Side-chain recognition between a minibinder and YqfC

The target was sporulation protein YqfC from Clostridium.

Target sequence: MESKIDKVKEGLAEKLDLPRDIVLNIPKIVITGDNEIIIENHKGIISFDSSEIKINSKVGTITLDGVNLEILFIGGNTITISGKFKSLIYEGL

Starting binder sequence: GITKEEVKKLLKEAMQALVEIMDENPKYGNPESIKTINTLIKTSSAFGKDIDEAIKLQEKAIKAGKEVGLPEEAIKMLEEVLKALKEFKQ

Predicted structure:
Amino acid sequence: MESKIDKVKEGLAEKLDLPRDIVLNIPKIVITGDNEIIIENHKGIISFDSSEIKINSKVGTITLDGVNLEILFIGGNTITISGKFKSLIYEGL
Amino acid sequence: GITKEEVKKLLKEAMQALVEIMDENPKYGNPESIKTINTLIKTSSAFGKDIDEAIKLQEKAIKAGKEVGLPEEAIKMLEEVLKALKEFKQ
């Protein structure tokens, strides 16, 4: 959900040449192939098992479905997940 | 007796606490520390299929957490999950 305050922050980030995701604290998701996903700026984990991961974010719940899901790294509001991915969707928009 | 839903809630709470602790403390960003949370994920997956395997996995998660020096509060949460799994089995 985007607010008027977020619009102001977005404009300021552009003027200062700052990465938009850092200023707005929205999730940045980097997918490499079908076996590695990096989620930056998450707001915590909702649930996690080997076939489904749900992660909080400013823009809603990120739900990742797959097989043999494992965590490779956690730190700095970043989580790296490996496995074989089927889908990634935003819920609760 | 303890319900399936109560056990699932404890698993979820333990998972959330571990992710928060590891996220905030860079010393836990190593493979040995990550082993604890990946083992807890396996416990959660096993719970609905094989209660004995889930208990075995949770015992491993507690051992791994102690070895990497997780805070006592985190270890207590992992132990509460183990207690709940054993109660559910009974």
């Amino acid at each position: 959900m985007e607010s008027k305050i977020d619009k102001v922050k977005e404009g300021l980030a552009e003027k200062l040449d700052l990465p938009r995701d850092i200023v707005l604290n929205i999730p940045k998701i980097v997918i490499t192939g079908d076996n590695e996903i990096i989620i930056e700026n998450h707001k915590g984990i909702i649930s996690f098992d080997s076939s489904e991961i749900k992660i909080n974010s400013k823009v809603g719940t990120i739900t990742l479905d797959g097989v043999n899901l494992e965590i490779l790294f956690i730190g700095g509001n970043t989580i790296t997940i490996s496995g074989k991915f089927k889908s990634l969707i935003y819920e609760g928009l | 007796g303890i319900t399936k839903e109560e056990v699932k809630k404890l698993l979820k709470e333990a998972m959330q606490a571990l992710v928060e602790i590891m996220d905030e403390n860079p010393k836990y960003g190593n493979p040995e520390s990550i082993k604890t949370i990946n083992t807890l994920i396996k416990t959660s997956s096993a719970f609905g299929k094989d209660i004995d395997e889930a208990i075995k996995l949770q015992e491993k998660a507690i051992k791994a957490g102690k070895e990497v020096g997780l805070p006592e509060e985190a270890i207590k949460m992992l132990e509460e999950v183990l207690k709940a799994l054993k109660e559910f089995k009974q």

Structures and outcomes here were computed rather than measured, so every effect on binding is a prediction.

Step 1. For the variant with arginine in place of Met15 and histidine in place of Ser44, predicted binding deteriorated sharply from that of the starting design. On binder helix 1, Met15 had rested against target Phe48, while Ser44 on helix 2 had grazed target Phe48 and Asp49. No reliable complex was obtained. Charge beside the aromatic ring may have been costly, though histidine could also have contributed.

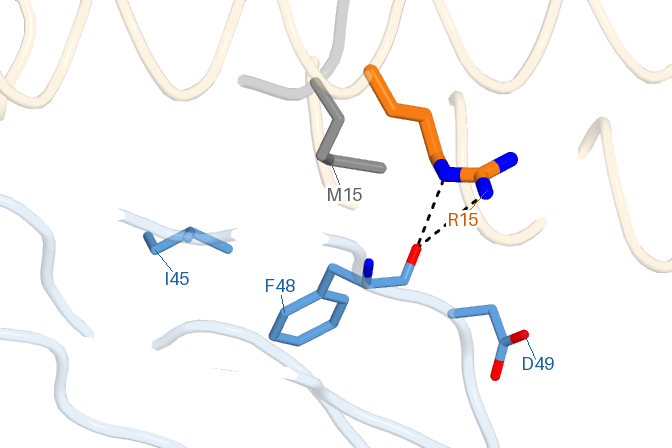
Arginine in place of Met15 near target Ile45, Phe48 and Asp49, with the old side chain gray, the new one orange and target residues blue. Throughout, dashed lines are the polar contacts of just the one model drawn; the discussion ignores those that don't recur across predictions.

Step 2. Per the model, arginine in place of Asn38 and glutamine in place of Ser45 severely impaired recognition. Both original helix 2 residues had hydrogen-bonded to the target backbone, Asn38 at Ile71 and Ser45 at Ser50. Longer side chains may have overshot these partners, but the variant could not be placed with confidence.

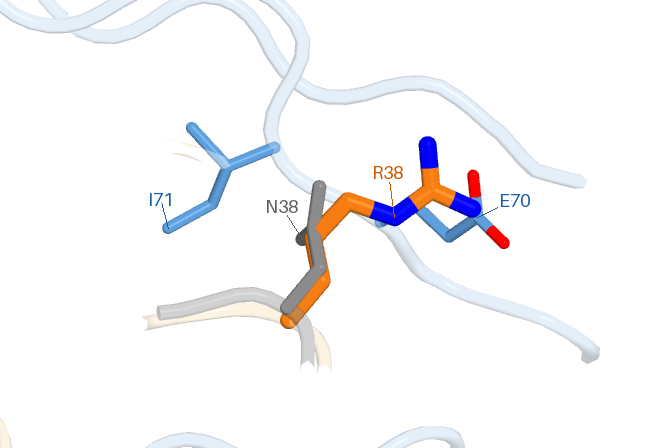
Arginine in place of Asn38, overlaid on the earlier pose beside target Glu70 and Ile71.

Step 3. With glutamate in place of Asp23 and lysine in place of Ser45, the complex was predicted to form far less readily. Asp23 on helix 1 had hydrogen-bonded to the backbone of a target loop at Gly76 and Asn77. Glutamate kept the charge but added length, possibly too much. The binding geometry became uncertain, and the lysine's share could not be separated.

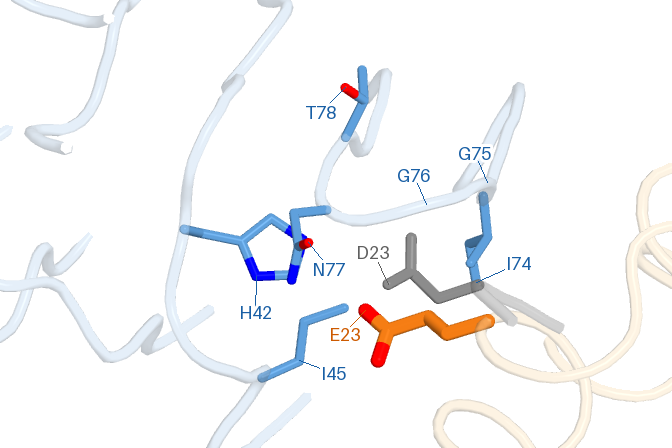
Glutamate in place of Asp23, near target Gly75, Gly76 and Asn77.

Step 4. The variant with serine in place of Gln16 and glutamate in place of Asn38 behaved in the model as a badly compromised binder. Gln16 on helix 1 had hydrogen-bonded to the backbone of target Ile45 and Ile46. No dependable arrangement emerged. Serine may have fallen short, and glutamate lacked the hydrogen-bond donor that asparagine could offer target Ile71.

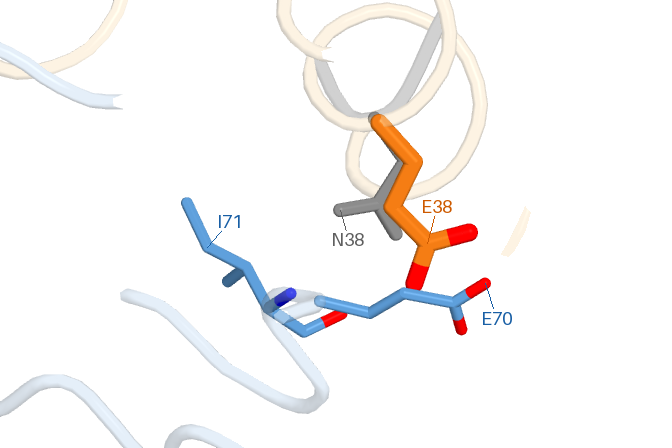
Glutamate in place of Asn38, overlaid on the earlier pose beside target Glu70 and Ile71.

Step 5. Lysine in place of Ile37 amounted to a large downgrade in predicted binding. This helix 2 isoleucine had lain against target Ile71 and Ile74, and the variant had no well-defined bound position. The likely cause was the cost of stripping water from a charged group between hydrocarbon side chains.

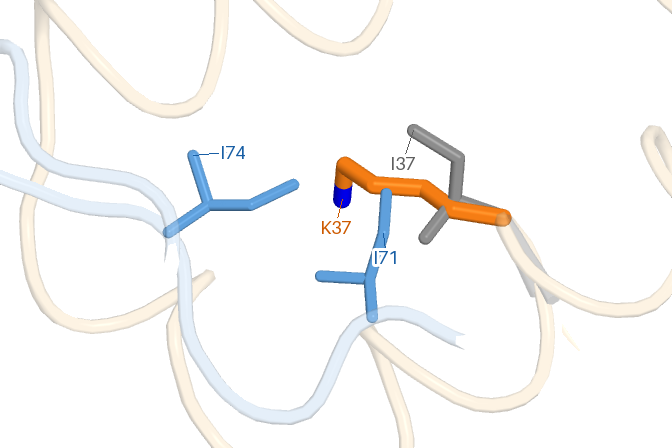
Lysine in place of Ile37, overlaid on the earlier pose beside target Ile71 and Ile74.

Step 6. For the variant with tryptophan in place of Ile41 and arginine in place of Lys42, modelled binding deteriorated greatly. On helix 2, Ile41 had fitted against target Phe48, Asp49 and Ile71, whereas Lys42 had only brushed target Glu70. The indole ring was plausibly too bulky, although no trustworthy complex was available to show this.

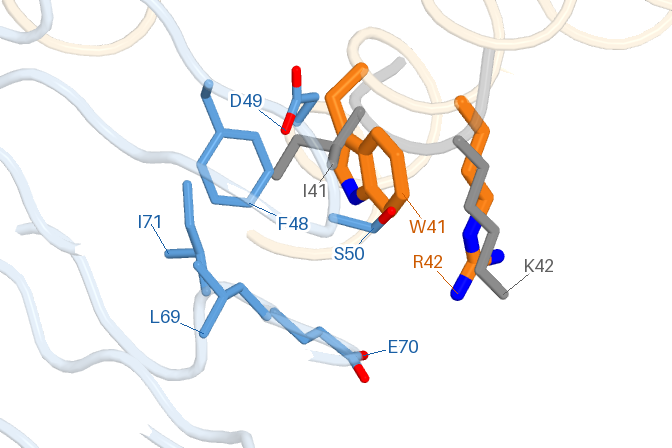
Tryptophan in place of Ile41 and arginine in place of Lys42, near target Phe48, Asp49, Glu70 and Ile71.

Step 7. Per the model, isoleucine in place of Val7 and glutamate in place of Ser45 left recognition about the same. Binder position 7 made no lasting target contact in either form. Glutamate preserved the hydrogen bonds to target Ser50 and added packing, perhaps offset by repulsion from target Asp49. The starting design remained the best so far.

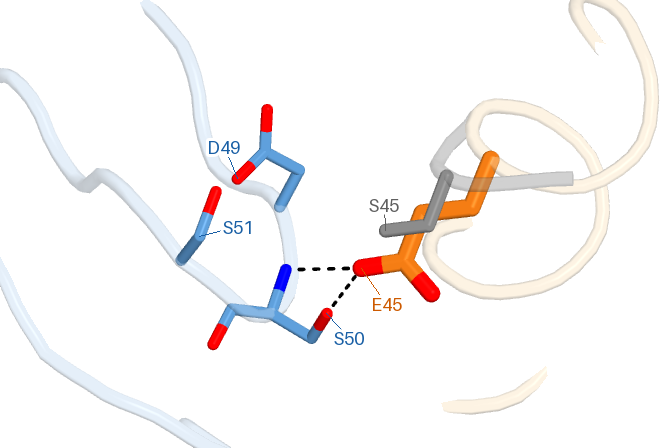
Glutamate in place of Ser45, near target Asp49, Ser50 and Ser51.

Step 8. With methionine in place of Val19 and leucine in place of Phe47, the complex was predicted to form more readily. Like valine, Met19 on helix 1 met target Ile45 and Ile74, and its flexible chain may have fitted them better. Binder Asp23 gained a hydrogen bond to the backbone of target Gly75, and binder Ile34 reached target Leu72, while Gln16 lost its bond to target Ile46. Binder position 47 had no persistent target contact but could have acted through the fold. Both mutations were carried forward.

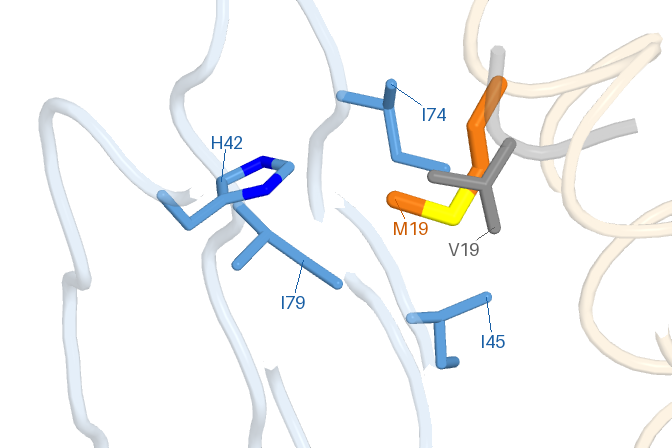
Methionine in place of Val19, near target His42, Ile45, Ile74 and Ile79.

Step 9. The variant with valine in place of Leu40 behaved in the model as a weaker binder than the best design so far. Leucine on helix 2 had only skimmed target Phe48, whereas valine packed against it, so the local contact did not explain the decline. Elsewhere, binder Ile34 parted from target Leu72.

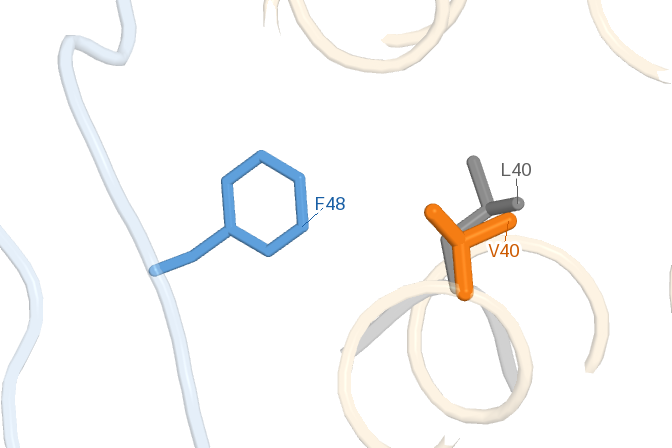
Valine in place of Leu40, beside target Phe48.

Step 10. Tryptophan in place of Met22 and histidine in place of Asp23 amounted to a steep downgrade in expected binding. Met22 on helix 1 had touched target Ile74, and Asp23 had hydrogen-bonded along the target backbone from Gly75 to Asn77. The variant found no convincing placement, perhaps because rigid rings could not follow this glycine-rich surface as closely.

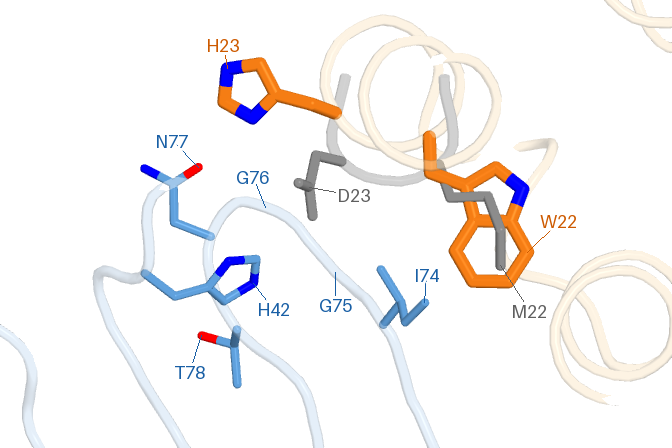
Tryptophan in place of Met22 and histidine in place of Asp23, near target Ile74 through Thr78.

Step 11. For the variant with leucine in place of Met15, predicted binding deteriorated sharply. Methionine had by now bridged target Ile45 and Phe48, but leucine reached only Phe48. Although binder Met19 and Asp23 picked up other contacts, Met22 lost target Ile74 and Asp23 lost its bond to target Gly75. Hydrophobicity alone appeared insufficient without methionine's unbranched reach.

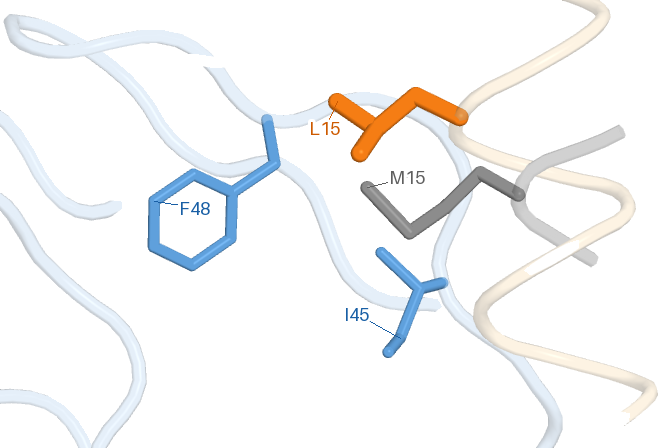
Leucine in place of Met15, beside target Ile45 and Phe48.

Step 12. Per the model, arginine in place of Leu40 and alanine in place of Ser44 greatly impaired recognition. In the best design so far, Ser44 lay against target Phe48 and hydrogen-bonded to its backbone, with Leu40 at the fringe of that residue. No clear binding mode remained. Removing the hydroxyl, bringing charge near the ring, or both could have been responsible.

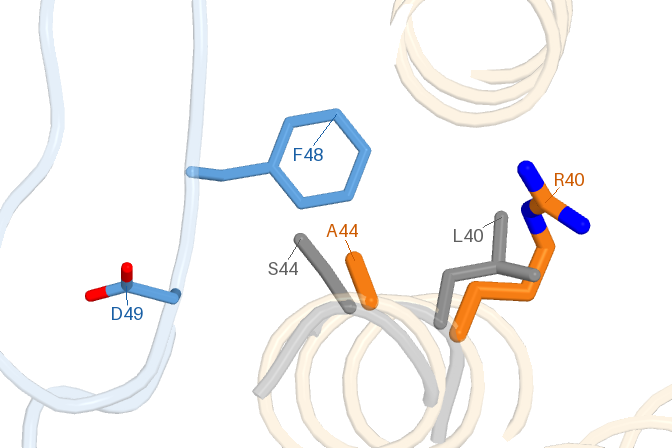
Arginine in place of Leu40 and alanine in place of Ser44, overlaid on the earlier pose beside target Phe48 and Asp49.

Step 13. With valine in place of Lys12, the modelled complex formed more readily. Lysine on helix 1 had leaned on target Ile46. Valine kept that contact and added target Phe48, which binder Leu11 now also engaged. A compact nonpolar side chain probably helped close the hydrophobic cluster around the ring. The mutation was carried forward.

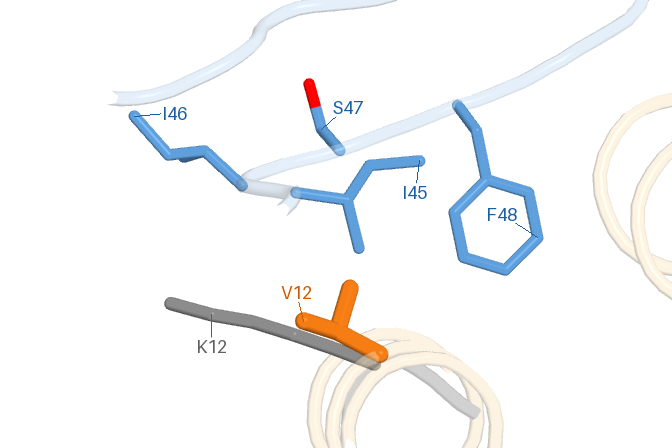
Valine in place of Lys12, near target Ile45, Ile46, Ser47 and Phe48.

Step 14. The variant with asparagine in place of Gln16 and alanine in place of Val68 behaved in the model as an improved binder. The shorter amide retained the hydrogen bond to the backbone of target Ile45 and also nestled against that residue, although binder Ile34 lost target Ile74. Position 68 on binder helix 3 had no steady partner on the target, but an indirect contribution remained possible. Both mutations were kept.

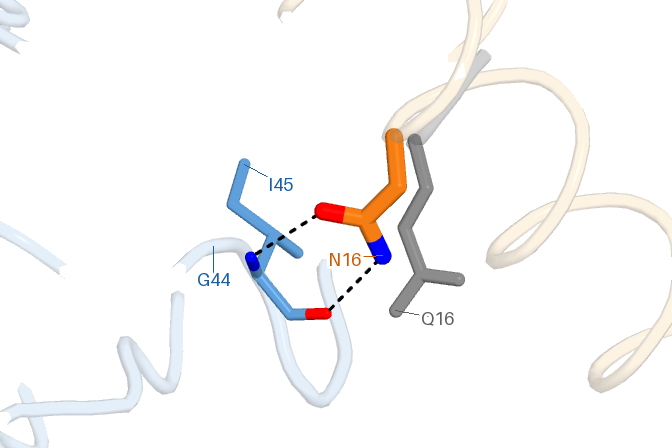
Asparagine in place of Gln16, beside target Gly44 and Ile45.

Step 15. Leucine in place of Ile41 amounted to a roughly neutral mutation for predicted binding. Leucine held the contacts with target Phe48, Asp49 and Ile71 and added Ser50, while binder Val12, Asn38 and Ser44 gave up some packing. The gain and losses may have cancelled, and isoleucine was retained.

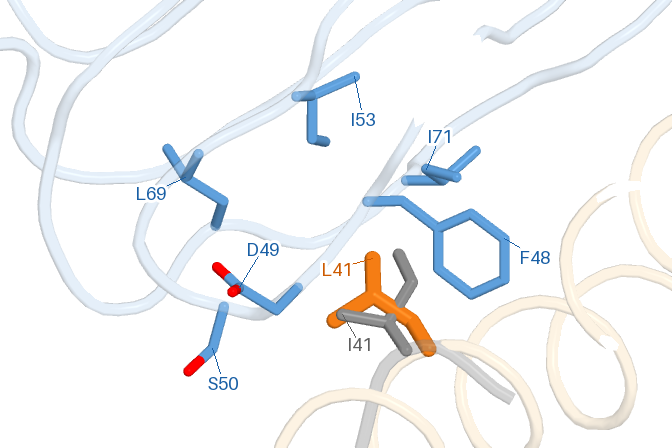
Leucine in place of Ile41, near target Phe48, Asp49, Ser50 and Ile71.

Step 16. For the variant with threonine in place of Ile37 and tyrosine in place of Leu40, computed binding deteriorated greatly. Threonine kept target Ile74 but lost Ile71. Tyrosine contacted target Phe48, as leucine by then did, while binder Leu11 no longer reached it. A smaller, more polar residue at 37 and crowding at 40 were both plausible causes.

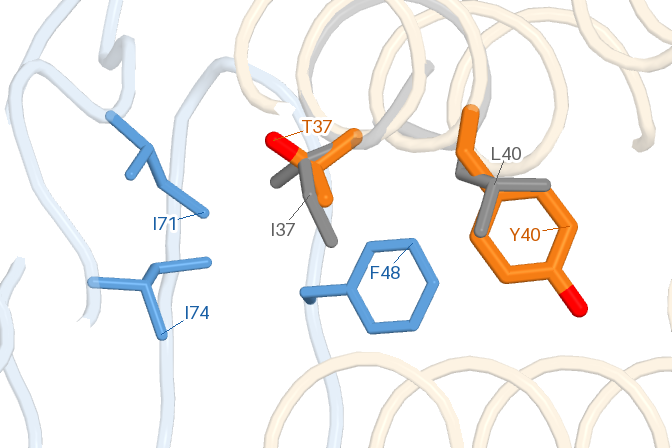
Threonine in place of Ile37 and tyrosine in place of Leu40, near target Phe48, Ile71 and Ile74.

Step 17. Per the model, valine in place of Met15 and methionine in place of Asn38 severely impaired recognition. The binder shifted on the target. Val15 lost target Phe48 and made only glancing contact with Ile45 and Ile74. Met38 lay against target Leu72 and Phe73, without asparagine's hydrogen bond to the Ile71 backbone. Either loss may have loosened the alignment of the helices.

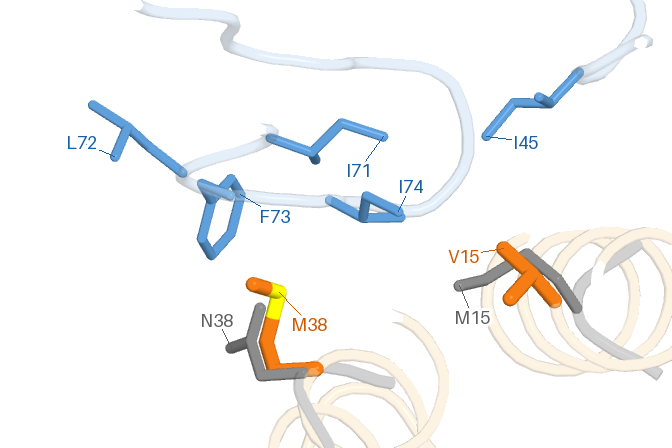
Valine in place of Met15 and methionine in place of Asn38, near target Ile45 and Ile71 through Ile74, with the old binder overlaid on the new pose.

Step 18. With aspartate in place of Asn16 and proline in place of Ser44, the complex was expected to form far less readily. Aspartate reproduced asparagine's contacts with target Ile45. Proline kept serine's packing but lost the bond to the backbone of target Phe48. Binder Ser45 also lost its bonds to target Ser50, and Asp23 its bond to target Gly76. Proline may have distorted helix 2, though a cost from the new charge could not be excluded.

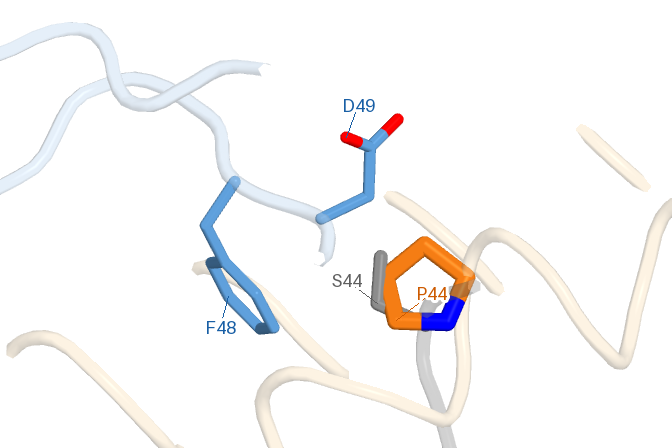
Proline in place of Ser44, beside target Phe48 and Asp49.

Step 19. The variant with valine in place of Leu11 behaved in the model as a heavily compromised binder. Either residue at this helix 1 position touched target Phe48, and the only loss was between binder Ser44 and target Asp49. The contacts did not account for so large an effect, and leucine was retained.

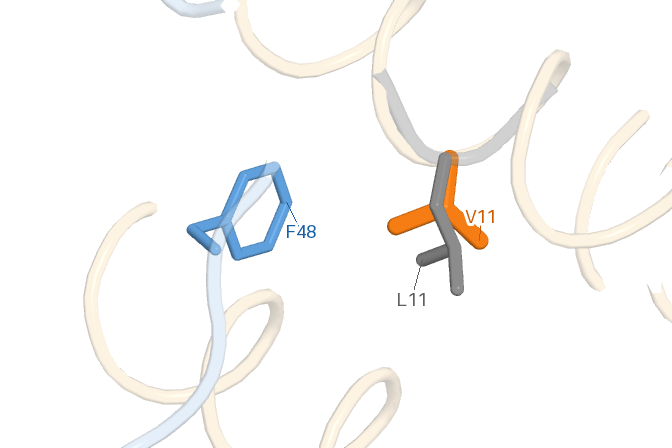
Valine in place of Leu11, beside target Phe48.

The best design overall came from step 14 and was predicted to bind far better than the starting design. It carried valine in place of Lys12, asparagine in place of Gln16, methionine in place of Val19, leucine in place of Phe47 and alanine in place of Val68.

Final binder sequence: GITKEEVKKLLVEAMNALMEIMDENPKYGNPESIKTINTLIKTSSALGKDIDEAIKLQEKAIKAGKEAGLPEEAIKMLEEVLKALKEFKQ

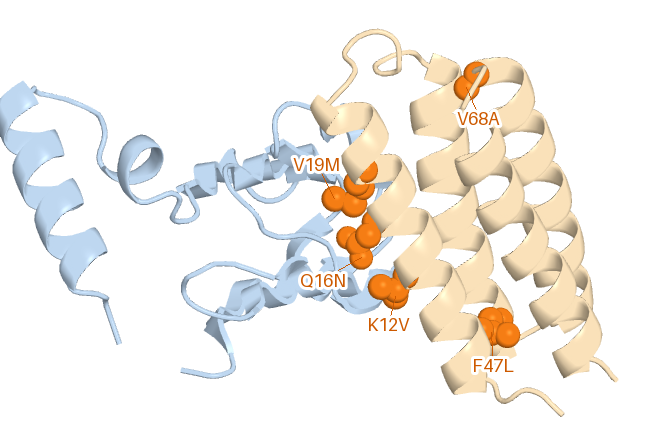
The whole final complex, with the target pale blue, the binder pale orange and side chains that differ from the start as orange spheres.

Against this target, the predictions favored two helices covering Ile45, Phe48, Ile71 and Ile74 with closely fitted nonpolar side chains. Binder Leu11, Val12, Met15, Leu40 and Ile41 surrounded target Phe48. Binder Met19, Met22 and Ile37 gathered at target Ile74, with Ile34 on target Phe73. Shape mattered within this surface: methionine was preferred to leucine at 15, leucine to valine at 11 and 40, and valine to lysine at 12, while 41 accepted isoleucine or leucine.

Around that core, the predictions favored short polar side chains hydrogen-bonded to the target backbone: binder Asn16 to Ile45, Asp23 to Gly75 through Asn77, Asn38 to Ile71, Ser44 to Phe48 and Ser45 to Ser50, with glutamate also tolerated at 45. They argued directly against lysine at binder position 37. Less certainly, because the mutations came in pairs, they also argued against arginine at 15 or 40, large rings at 22, 40 or 41, and replacing Asp23, Asn38 or Ser44.